Researcher: This site on 3-mercaptopyruvate sulfurtransferase from Enterobacterales mixes hydrophobic side chains with acidic ones, so a binder must cover a greasy patch without stranding the charges beside it. My binder is a nanobody, numbered sequentially along its chain rather than by an antibody scheme.

The target sequence is: MSTTWFVGADWLAEHIDDPEIQIIDARMASPGQEDRNVAQEYLNGHIPGAVFFDIEALSDHTSPLPHMLPRPETFAVAMRELGVNQDKHLIVYDEGNLFSAPRAWWMLRTFGVEKVSILGVDLQAGSAMICC

The starting nanobody is: QVQLQESGGGLVQPGGSLRLSCAASGDTSTLQRMGWYRQSPGKQRELVATITRSGTTKHVYSVKGRFTISRENAKNAWYLQMNSLKPEDTGVYYCHALTRALRDSWGQGTQVTVSS

A model of the two together, with the target as the first chain:
């Protein structure tokens, strides 16, 4: 069975306690939002069971290239400490603007996670579920 | 926000029964998944049973056949009927609700003690 790129909120609510699913909070401050503390926002509230995937902490900023990936060994240690299992279906979300969830999705796939989906939002203008 | 209040806990002998109730107030029109968790002494809080907005129920193996979750739509309430209680069922039972926005709320907990 192929993994879809997006899953809906209703689907996730139905499956939220499925042991084969892990939820990844990949919220990240956008440019112009430098006063946000997203780690504190995670502590104040997140989707139940979600672990915080700190893109900034997992990135190398010493290069002119955007957000360089860590060494594979470093990434593997970080994922183990978070309890992330590459054999499960990972669901990545941000605040619904798709600013950071696709980056986290790409990082996870680059390091070998096969089943990764982004939580989409089927709402009015400003958010949309992207199908297929 | 949704606020949850449990009732129905207490002390019961092994083999006895209890019925827990959870009453929801606030913005209850968004409830998607309602449930019961429990925390036994020295252990992590664990799922016991869930019921969805559509009526689909799930129970963990350790309580299957003994506990039954149900929902009363008109009253924004759900229940846990606990039969054939065992000492290992002792713990604090929490009702839990998840909204369509994937945010949860927890009750304060009600103590269930099963002892001879």
């Amino acid at each position: 069975m192929s993994t879809t790129w997006f899953v809906g909120a209703d689907w996730l609510a139905e499956h939220i306690d499925d042991p084969e699913i892990q939820i990844i909070d990949a919220r990240m401050a956008s440019p112009g939002q430098e006063d946000r503390n997203v780690a504190q926002e995670y502590l104040n509230g997140h989707i139940p069971g979600a672990v915080f995937f700190d893109i900034e902490a997992l990135s190398d900023h010493t290069s002119p290239l955007p957000h360089m990936l860590p060494r594979p060994e470093t990434f593997a240690v970080a994922m183990r400490e978070l309890g992330v299992n590459q054999d499960k279906h990972l669901i990545v979300y941000d605040e619904g603007n798709l600013f950071s969830a696709p980056r986290a999705w790409w990082m996870l796939r680059t390091f070998g996670v096969e089943k990764v989906s982004i939580l989409g939002v089927d709402l009015q203008a400003g958010s949309a579920m992207i199908c297929c | 926000q949704v606020q949850l209040q449990e009732s129905g806990g207490g002390l019961v002998q092994p083999g006895g029964s209890l019925r827990l109730s959870c009453a929801a107030s606030g913005d209850t029109s968004t409830l998607q998944r309602m449930g019961w968790y429990r925390q036994s002494p020295g252990k992590q809080r664990e799922l016991v049973a869930t019921i969805t907005r559509s009526g689909t129920t799930k129970h963990v193996y350790s309580v299957k056949g003994r506990f039954t979750i149900s929902r009363e739509n008109a009253k924004n309430a759900w229940y846990l009927q606990m039969n054939s209680l065992k000492p290992e069922d002792t713990g604090v039972y929490y009702c839990h609700a998840l909204t369509r926005a994937l945010r949860d709320s927890w009750g304060q907990g009600t103590q269930v003690t099963v002892s001879s």

Modeller: All the structures and outcomes here are computed predictions, not measurements.

Researcher: The first round changes the binder's CDR3: arginine 100 to serine, alanine 101 to arginine and aspartate 104 to glutamate. Arg100 forms a salt bridge with target Asp10, Ala101 has no steady contact, and Asp104 rests on target Pro48. Is this worth synthesizing for tighter binding?

Modeller: No, it is predicted to bind worse, and its placement is uncertain. Losing the salt bridge may contribute, but the three mutations cannot be separated.

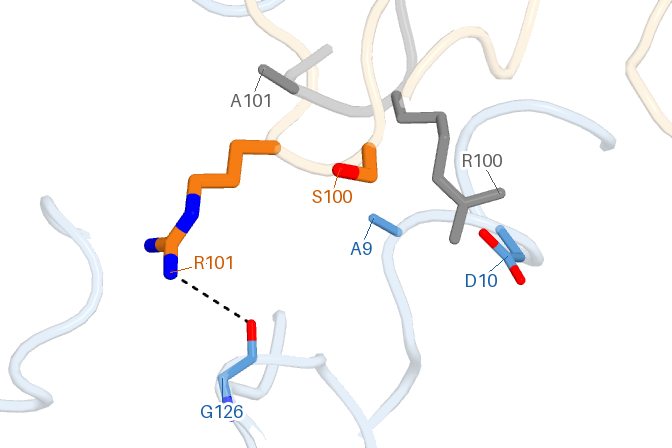
Alanine 101 to arginine and arginine 100 to serine near target Ala9 and Asp10, with old side chains gray, new ones orange and target residues blue. Only one of the repeated predictions is pictured each time, with dashes for its possible hydrogen bonds; the discussion ignores those that don't recur across predictions.

Researcher: Take threonine 56 to isoleucine, arginine 100 to serine and arginine 103 to leucine. Thr56 in CDR2 has no steady contact, Arg100 pairs with target Asp10, and Arg103 in CDR3 lies against target His46, near the like charge of Arg27. Might this bind more poorly?

Modeller: Yes, poorer binding is expected, with no reliable pose. Both rounds remove Arg100, which casts suspicion on that mutation without isolating it.

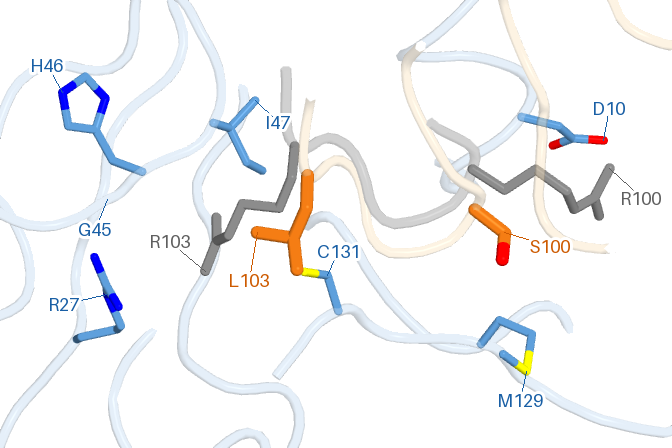
Arginine 103 to leucine and arginine 100 to serine, with target Asp10, Arg27 and His46.

Researcher: Is arginine 103 to phenylalanine alone neutral, given those same neighbours, target His46 and Arg27?

Modeller: No, it is predicted to be very detrimental, and no convincing complex emerges. Removing a like charge sounds helpful, but arginine's long, polar side chain apparently suits this spot better than a rigid ring.

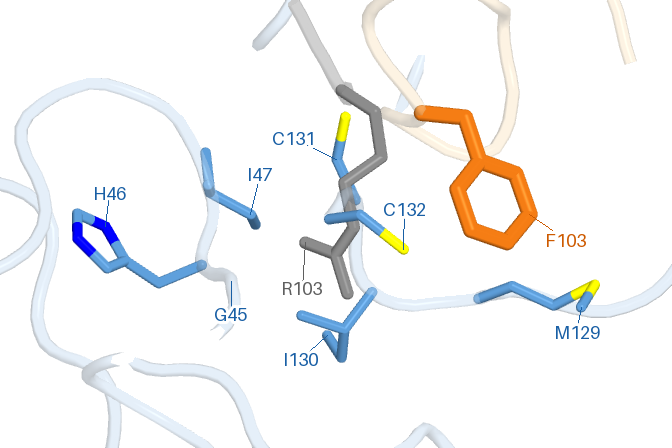
Arginine 103 to phenylalanine, with target Gly45, His46 and Ile47.

Researcher: Consider leucine 98 to phenylalanine, leucine 102 to histidine and arginine 103 to isoleucine, all in CDR3. On the target, Leu98 touches Ala13, Ile16 and Pro48; Leu102 touches Ala9, Leu12, Ala13, Ile47 and Leu119; and Arg103 touches His46. Is it worth making?

Modeller: No, it probably binds far worse. The pose is unresolved, but polar histidine is plausibly a poor match for Leu102's hydrophobic surroundings, and the other mutations may add to the damage.

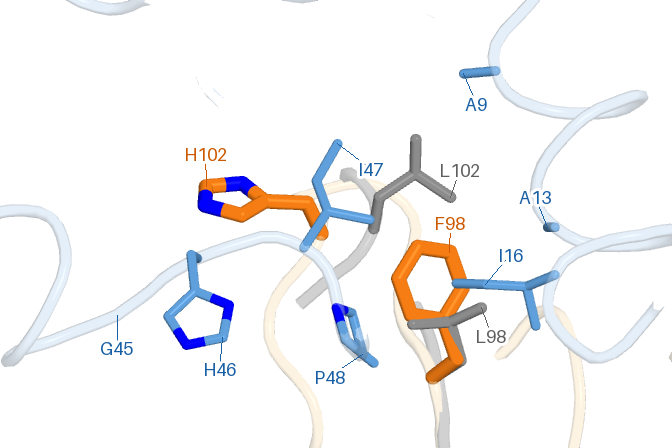
Leucine 102 to histidine and leucine 98 to phenylalanine, laid onto the earlier pose by target Ala9, Ala13, Ile16 and Pro48.

Researcher: What about arginine 33 to tyrosine with leucine 98 to phenylalanine? Arg33 in CDR1 touches target Ile16 and forms a salt bridge with Asp17, while Leu98 covers target Ala13, Ile16 and Pro48. Might binding weaken?

Modeller: Yes, much poorer binding is expected, without a dependable pose. Tyrosine cannot keep the salt bridge, and phenylalanine may crowd the patch.

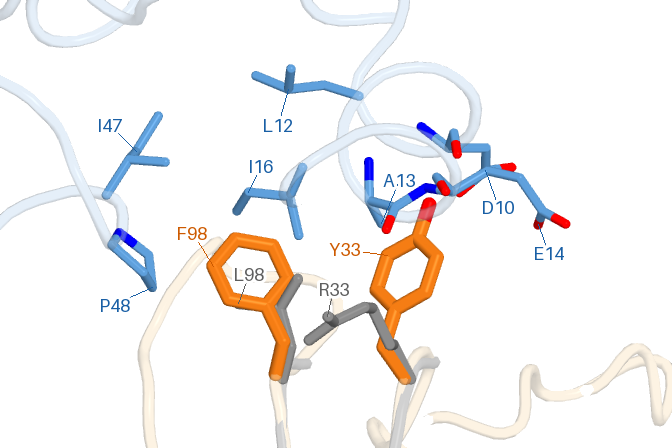
Arginine 33 to tyrosine and leucine 98 to phenylalanine, laid onto the earlier pose by target Ala13, Ile16 and Pro48.

Researcher: Binder Asp104 rests on target Pro48. Is aspartate 104 to asparagine neutral?

Modeller: No, it is predicted to be beneficial and becomes the running best. The binder shifts, Asn104 hydrogen bonds to the backbone of target Met129, and binder Lys58 and Arg100 bond to the backbone at target Asp17 and Asp10. Some packing is lost, but the new bonds may outweigh it. An amide can donate hydrogen bonds, which a carboxylate cannot.

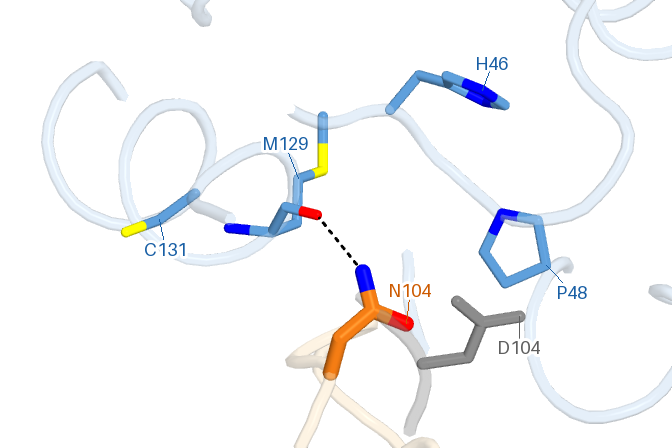
Aspartate 104 to asparagine, with target His46, Pro48 and Met129.

Researcher: With Asn104 kept, take lysine 58 to valine and leucine 98 to phenylalanine. Lys58 in CDR2 bonds to the backbone of target Asp17, and Leu98 touches target Ile16 and Pro48. Is that worth synthesizing?

Modeller: No, predicted binding is far worse, and the placement is unreliable. Valine cannot make lysine's hydrogen bond, and Phe98 again accompanies a large loss, though never on its own.

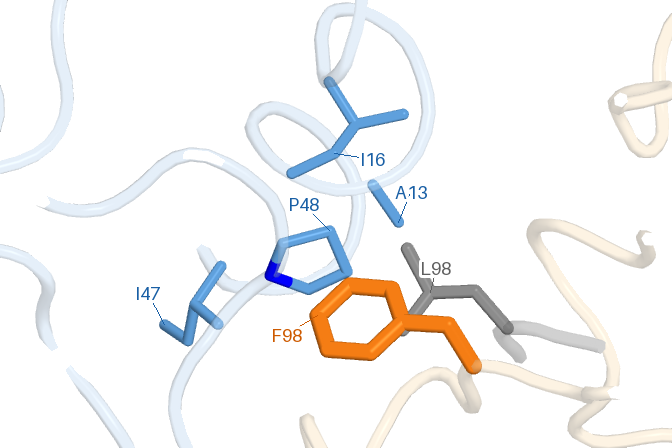
Leucine 98 to phenylalanine, with target Ala13, Ile16 and Pro48.

Researcher: Next come glutamine 32 to alanine and alanine 101 to arginine. Gln32 in CDR1 lies against target Ala13 and Glu14, while Ala101 grazes target Ala9 and Met129. Might this bind more poorly?

Modeller: No, it should bind better, and both mutations join the running best. Ala32 only brushes target Ala13, and Arg101 only brushes Ala9. Elsewhere, binder Thr50 and Thr52 gain hydrogen bonds to target Asp17 and Glu14. A smaller residue 32 might let them approach, but neither mutation can be credited alone.

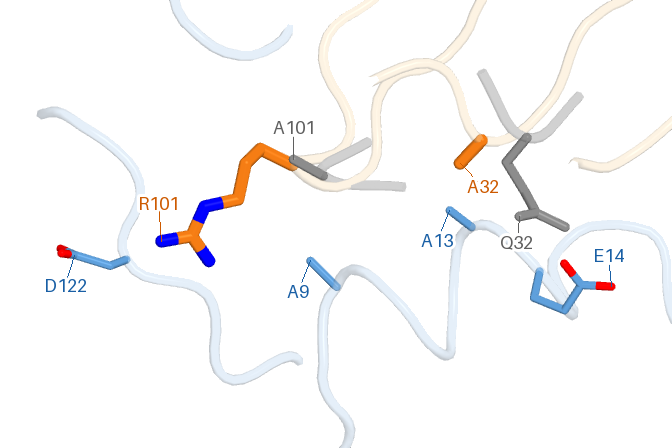
Alanine 101 to arginine and glutamine 32 to alanine, with target Ala9, Ala13 and Glu14.

Researcher: Is serine 29 to phenylalanine with asparagine 104 to glutamate neutral? Ser29 in CDR1 has no steady contact, and Asn104 now bonds to the backbone of target His46.

Modeller: No, it is predicted to be detrimental. Phe29 finds no steady partner, and Glu104 rests on target Pro48 without the backbone bond. The binder shifts, and its Thr50, Thr52 and Ser54 lose hydrogen bonds to target Asp17 and Glu14, which may cost more than Arg100 gains by pairing with target Asp10.

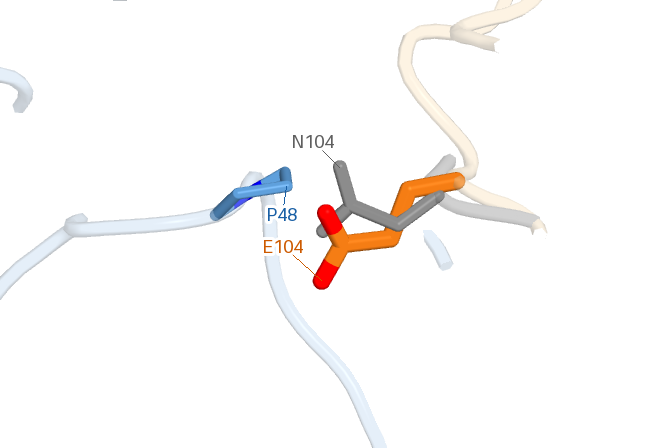
Asparagine 104 to glutamate beside target Pro48, with the old binder laid onto the new pose.

Researcher: Is threonine 56 to lysine with asparagine 104 to threonine worth making? Thr56 skims target Glu14, and Asn104 has its bond to target His46.

Modeller: Probably not; predicted binding is about the same, so the running best stays. Lys56 bonds to the backbone of target Glu14 and forms a salt bridge with Asp18, while Thr104 has no steady contact. Gain and loss may cancel.

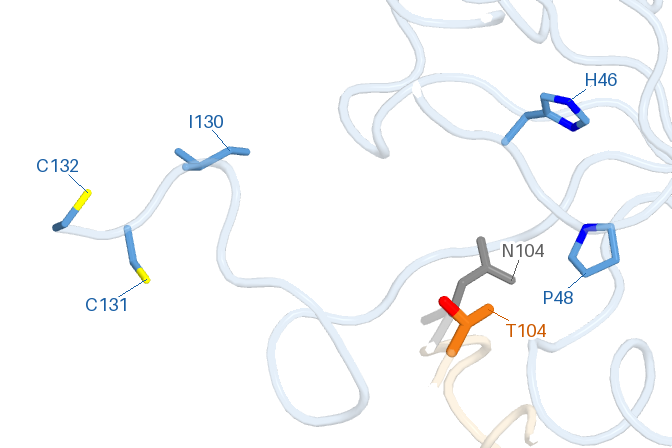
Asparagine 104 to threonine, with target His46 and Pro48.

Researcher: Might asparagine 104 to glutamate alone, replacing the residue bonded to target His46, bind more poorly?

Modeller: Yes, far poorer binding is expected. Glu104 lies against target Pro48, the His46 bond goes, and binder Thr50 loses its bond to target Asp17. Those losses probably matter in this version of the loop.

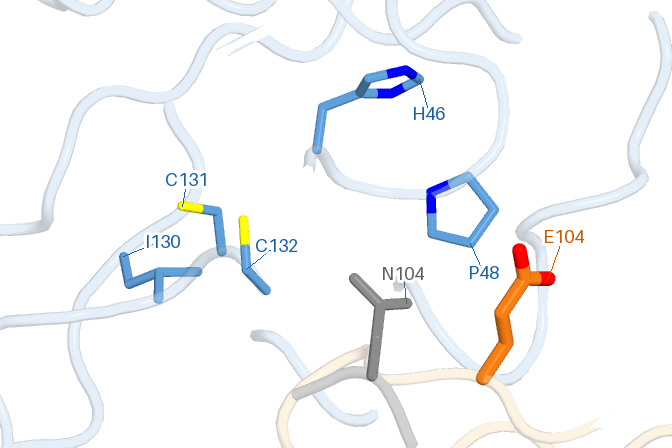
Asparagine 104 to glutamate, with target His46, Pro48 and Cys131.

Researcher: Take serine 54 to threonine, leucine 98 to isoleucine and leucine 102 to phenylalanine. Ser54 in CDR2 bonds to target Glu14. Leu98 touches target Ala13 and Pro48, and Leu102 touches target Ala9, Ala13, Ile47 and Leu119. Is this neutral?

Modeller: No, the prediction is strongly detrimental. Phe102 keeps those neighbours and adds target Leu12, Ile98 trades target Pro48 for Ile16, and Thr54 loses its contact. The binder shifts, breaking the Thr50 and Thr52 hydrogen bonds. Even similar side chains may have the wrong shape to keep the polar contacts aligned.

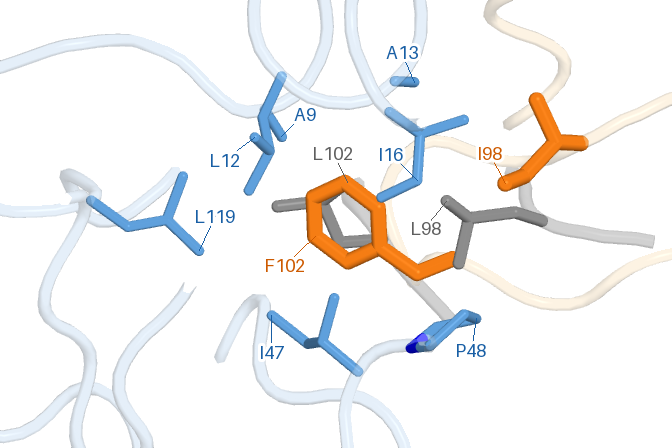
Leucine 102 to phenylalanine and leucine 98 to isoleucine, with target Ala9, Leu12, Ala13, Ile16 and Pro48.

Researcher: Is leucine 98 to arginine with leucine 102 to tyrosine and asparagine 104 to leucine worth synthesizing? The two leucines cover the target patch around Ala13, and Asn104 bonds to target His46.

Modeller: No, it probably binds far worse, and no trustworthy pose appears. Putting a charge and a bulky phenol onto a hydrophobic patch is a plausible cause, as is losing the amide.

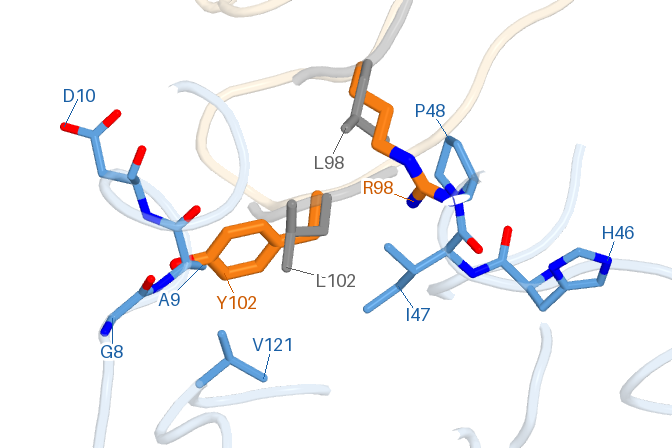
Leucine 102 to tyrosine and leucine 98 to arginine, laid onto the earlier pose by target Ala9, Ile47 and Pro48.

Researcher: Now combine serine 29 to phenylalanine, threonine 99 to asparagine and asparagine 104 to glutamate. Ser29 has no steady contact, Thr99 in CDR3 grazes target Ala13, and Asn104 bonds to target His46. Might binding weaken?

Modeller: No, it should bind better, and all three enter the running best. Neither Phe29 nor Asn99 makes steady contact, and Glu104 rests on target Pro48. In a shifted pose, binder Arg33, Thr56 and Leu98 gain packing on target Ala13, Glu14 and Ile16 respectively, while Thr50 and Thr52 lose their hydrogen bonds. Only Asn99 distinguishes this from round nine, so it makes the difference in this combination. The contacts do not explain why; it may alter the loop's shape.

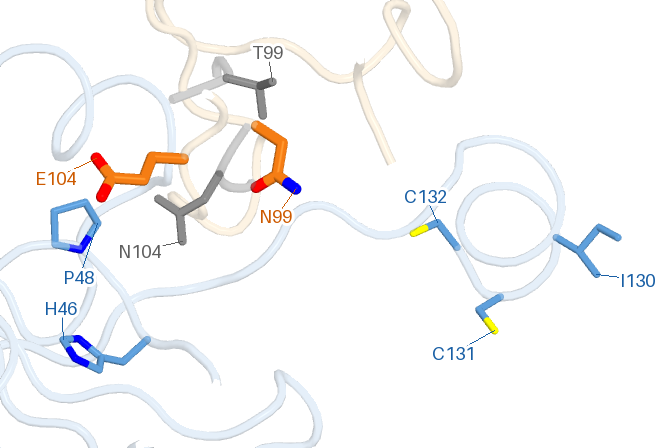
Asparagine 104 to glutamate and threonine 99 to asparagine, with target His46 and Pro48.

Researcher: Binder Arg103 still lies against target His46, near Arg27. Is arginine 103 to lysine neutral?

Modeller: No, it is predicted to be very detrimental. Lys103 leaves target His46 and merely brushes Cys132, the pose shifts, and binder Arg101 loses a bond to the backbone of target Glu95. Charge alone seems insufficient; arginine's flat guanidinium group may be what fits.

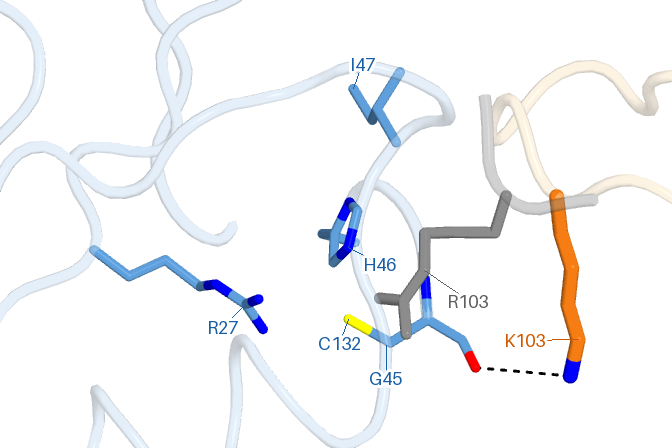
Arginine 103 to lysine, with target Arg27, His46 and Cys132.

Researcher: Which design is best overall?

Modeller: The one from round fourteen, which differs from the start by Phe29, Ala32, Asn99, Arg101 and Glu104. It is predicted to bind far better than the start, with moderate confidence in its interface.

Its sequence is: QVQLQESGGGLVQPGGSLRLSCAASGDTFTLARMGWYRQSPGKQRELVATITRSGTTKHVYSVKGRFTISRENAKNAWYLQMNSLKPEDTGVYYCHALNRRLRESWGQGTQVTVSS

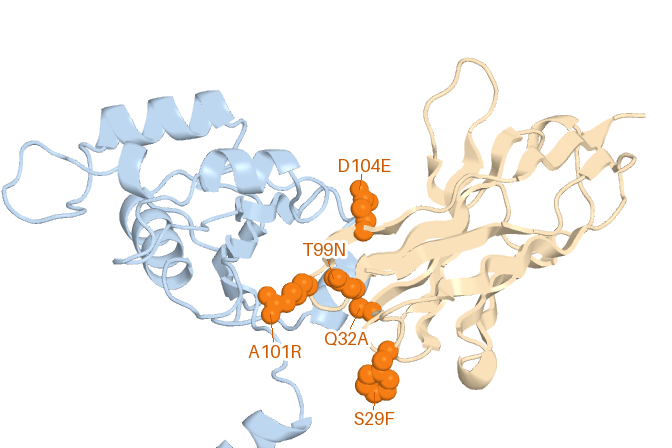
The final complex, with the target pale blue, the binder pale orange and side chains that differ from the start as orange spheres.

Researcher: So what does this target want from a binder?

Modeller: The predictions favor leucines at binder positions 98 and 102, covering target Ala9, Leu12, Ala13, Ile16, Ile47 and Pro48. Around them they favor arginines: Arg33 pairing with target Asp17, Arg53 with Asp10 and Asp122, Arg101 bonding to the Glu95 backbone, and Arg103 lying against His46. Binder Thr52 and Thr56 rest on target Glu14. Position 104 depends on context, with asparagine favored in the earlier loop and glutamate only alongside Phe29 and Asn99. The predictions argue against replacing Arg103, even with lysine, and against aromatic or charged residues in place of the two leucines, although those leucines change only together with other positions.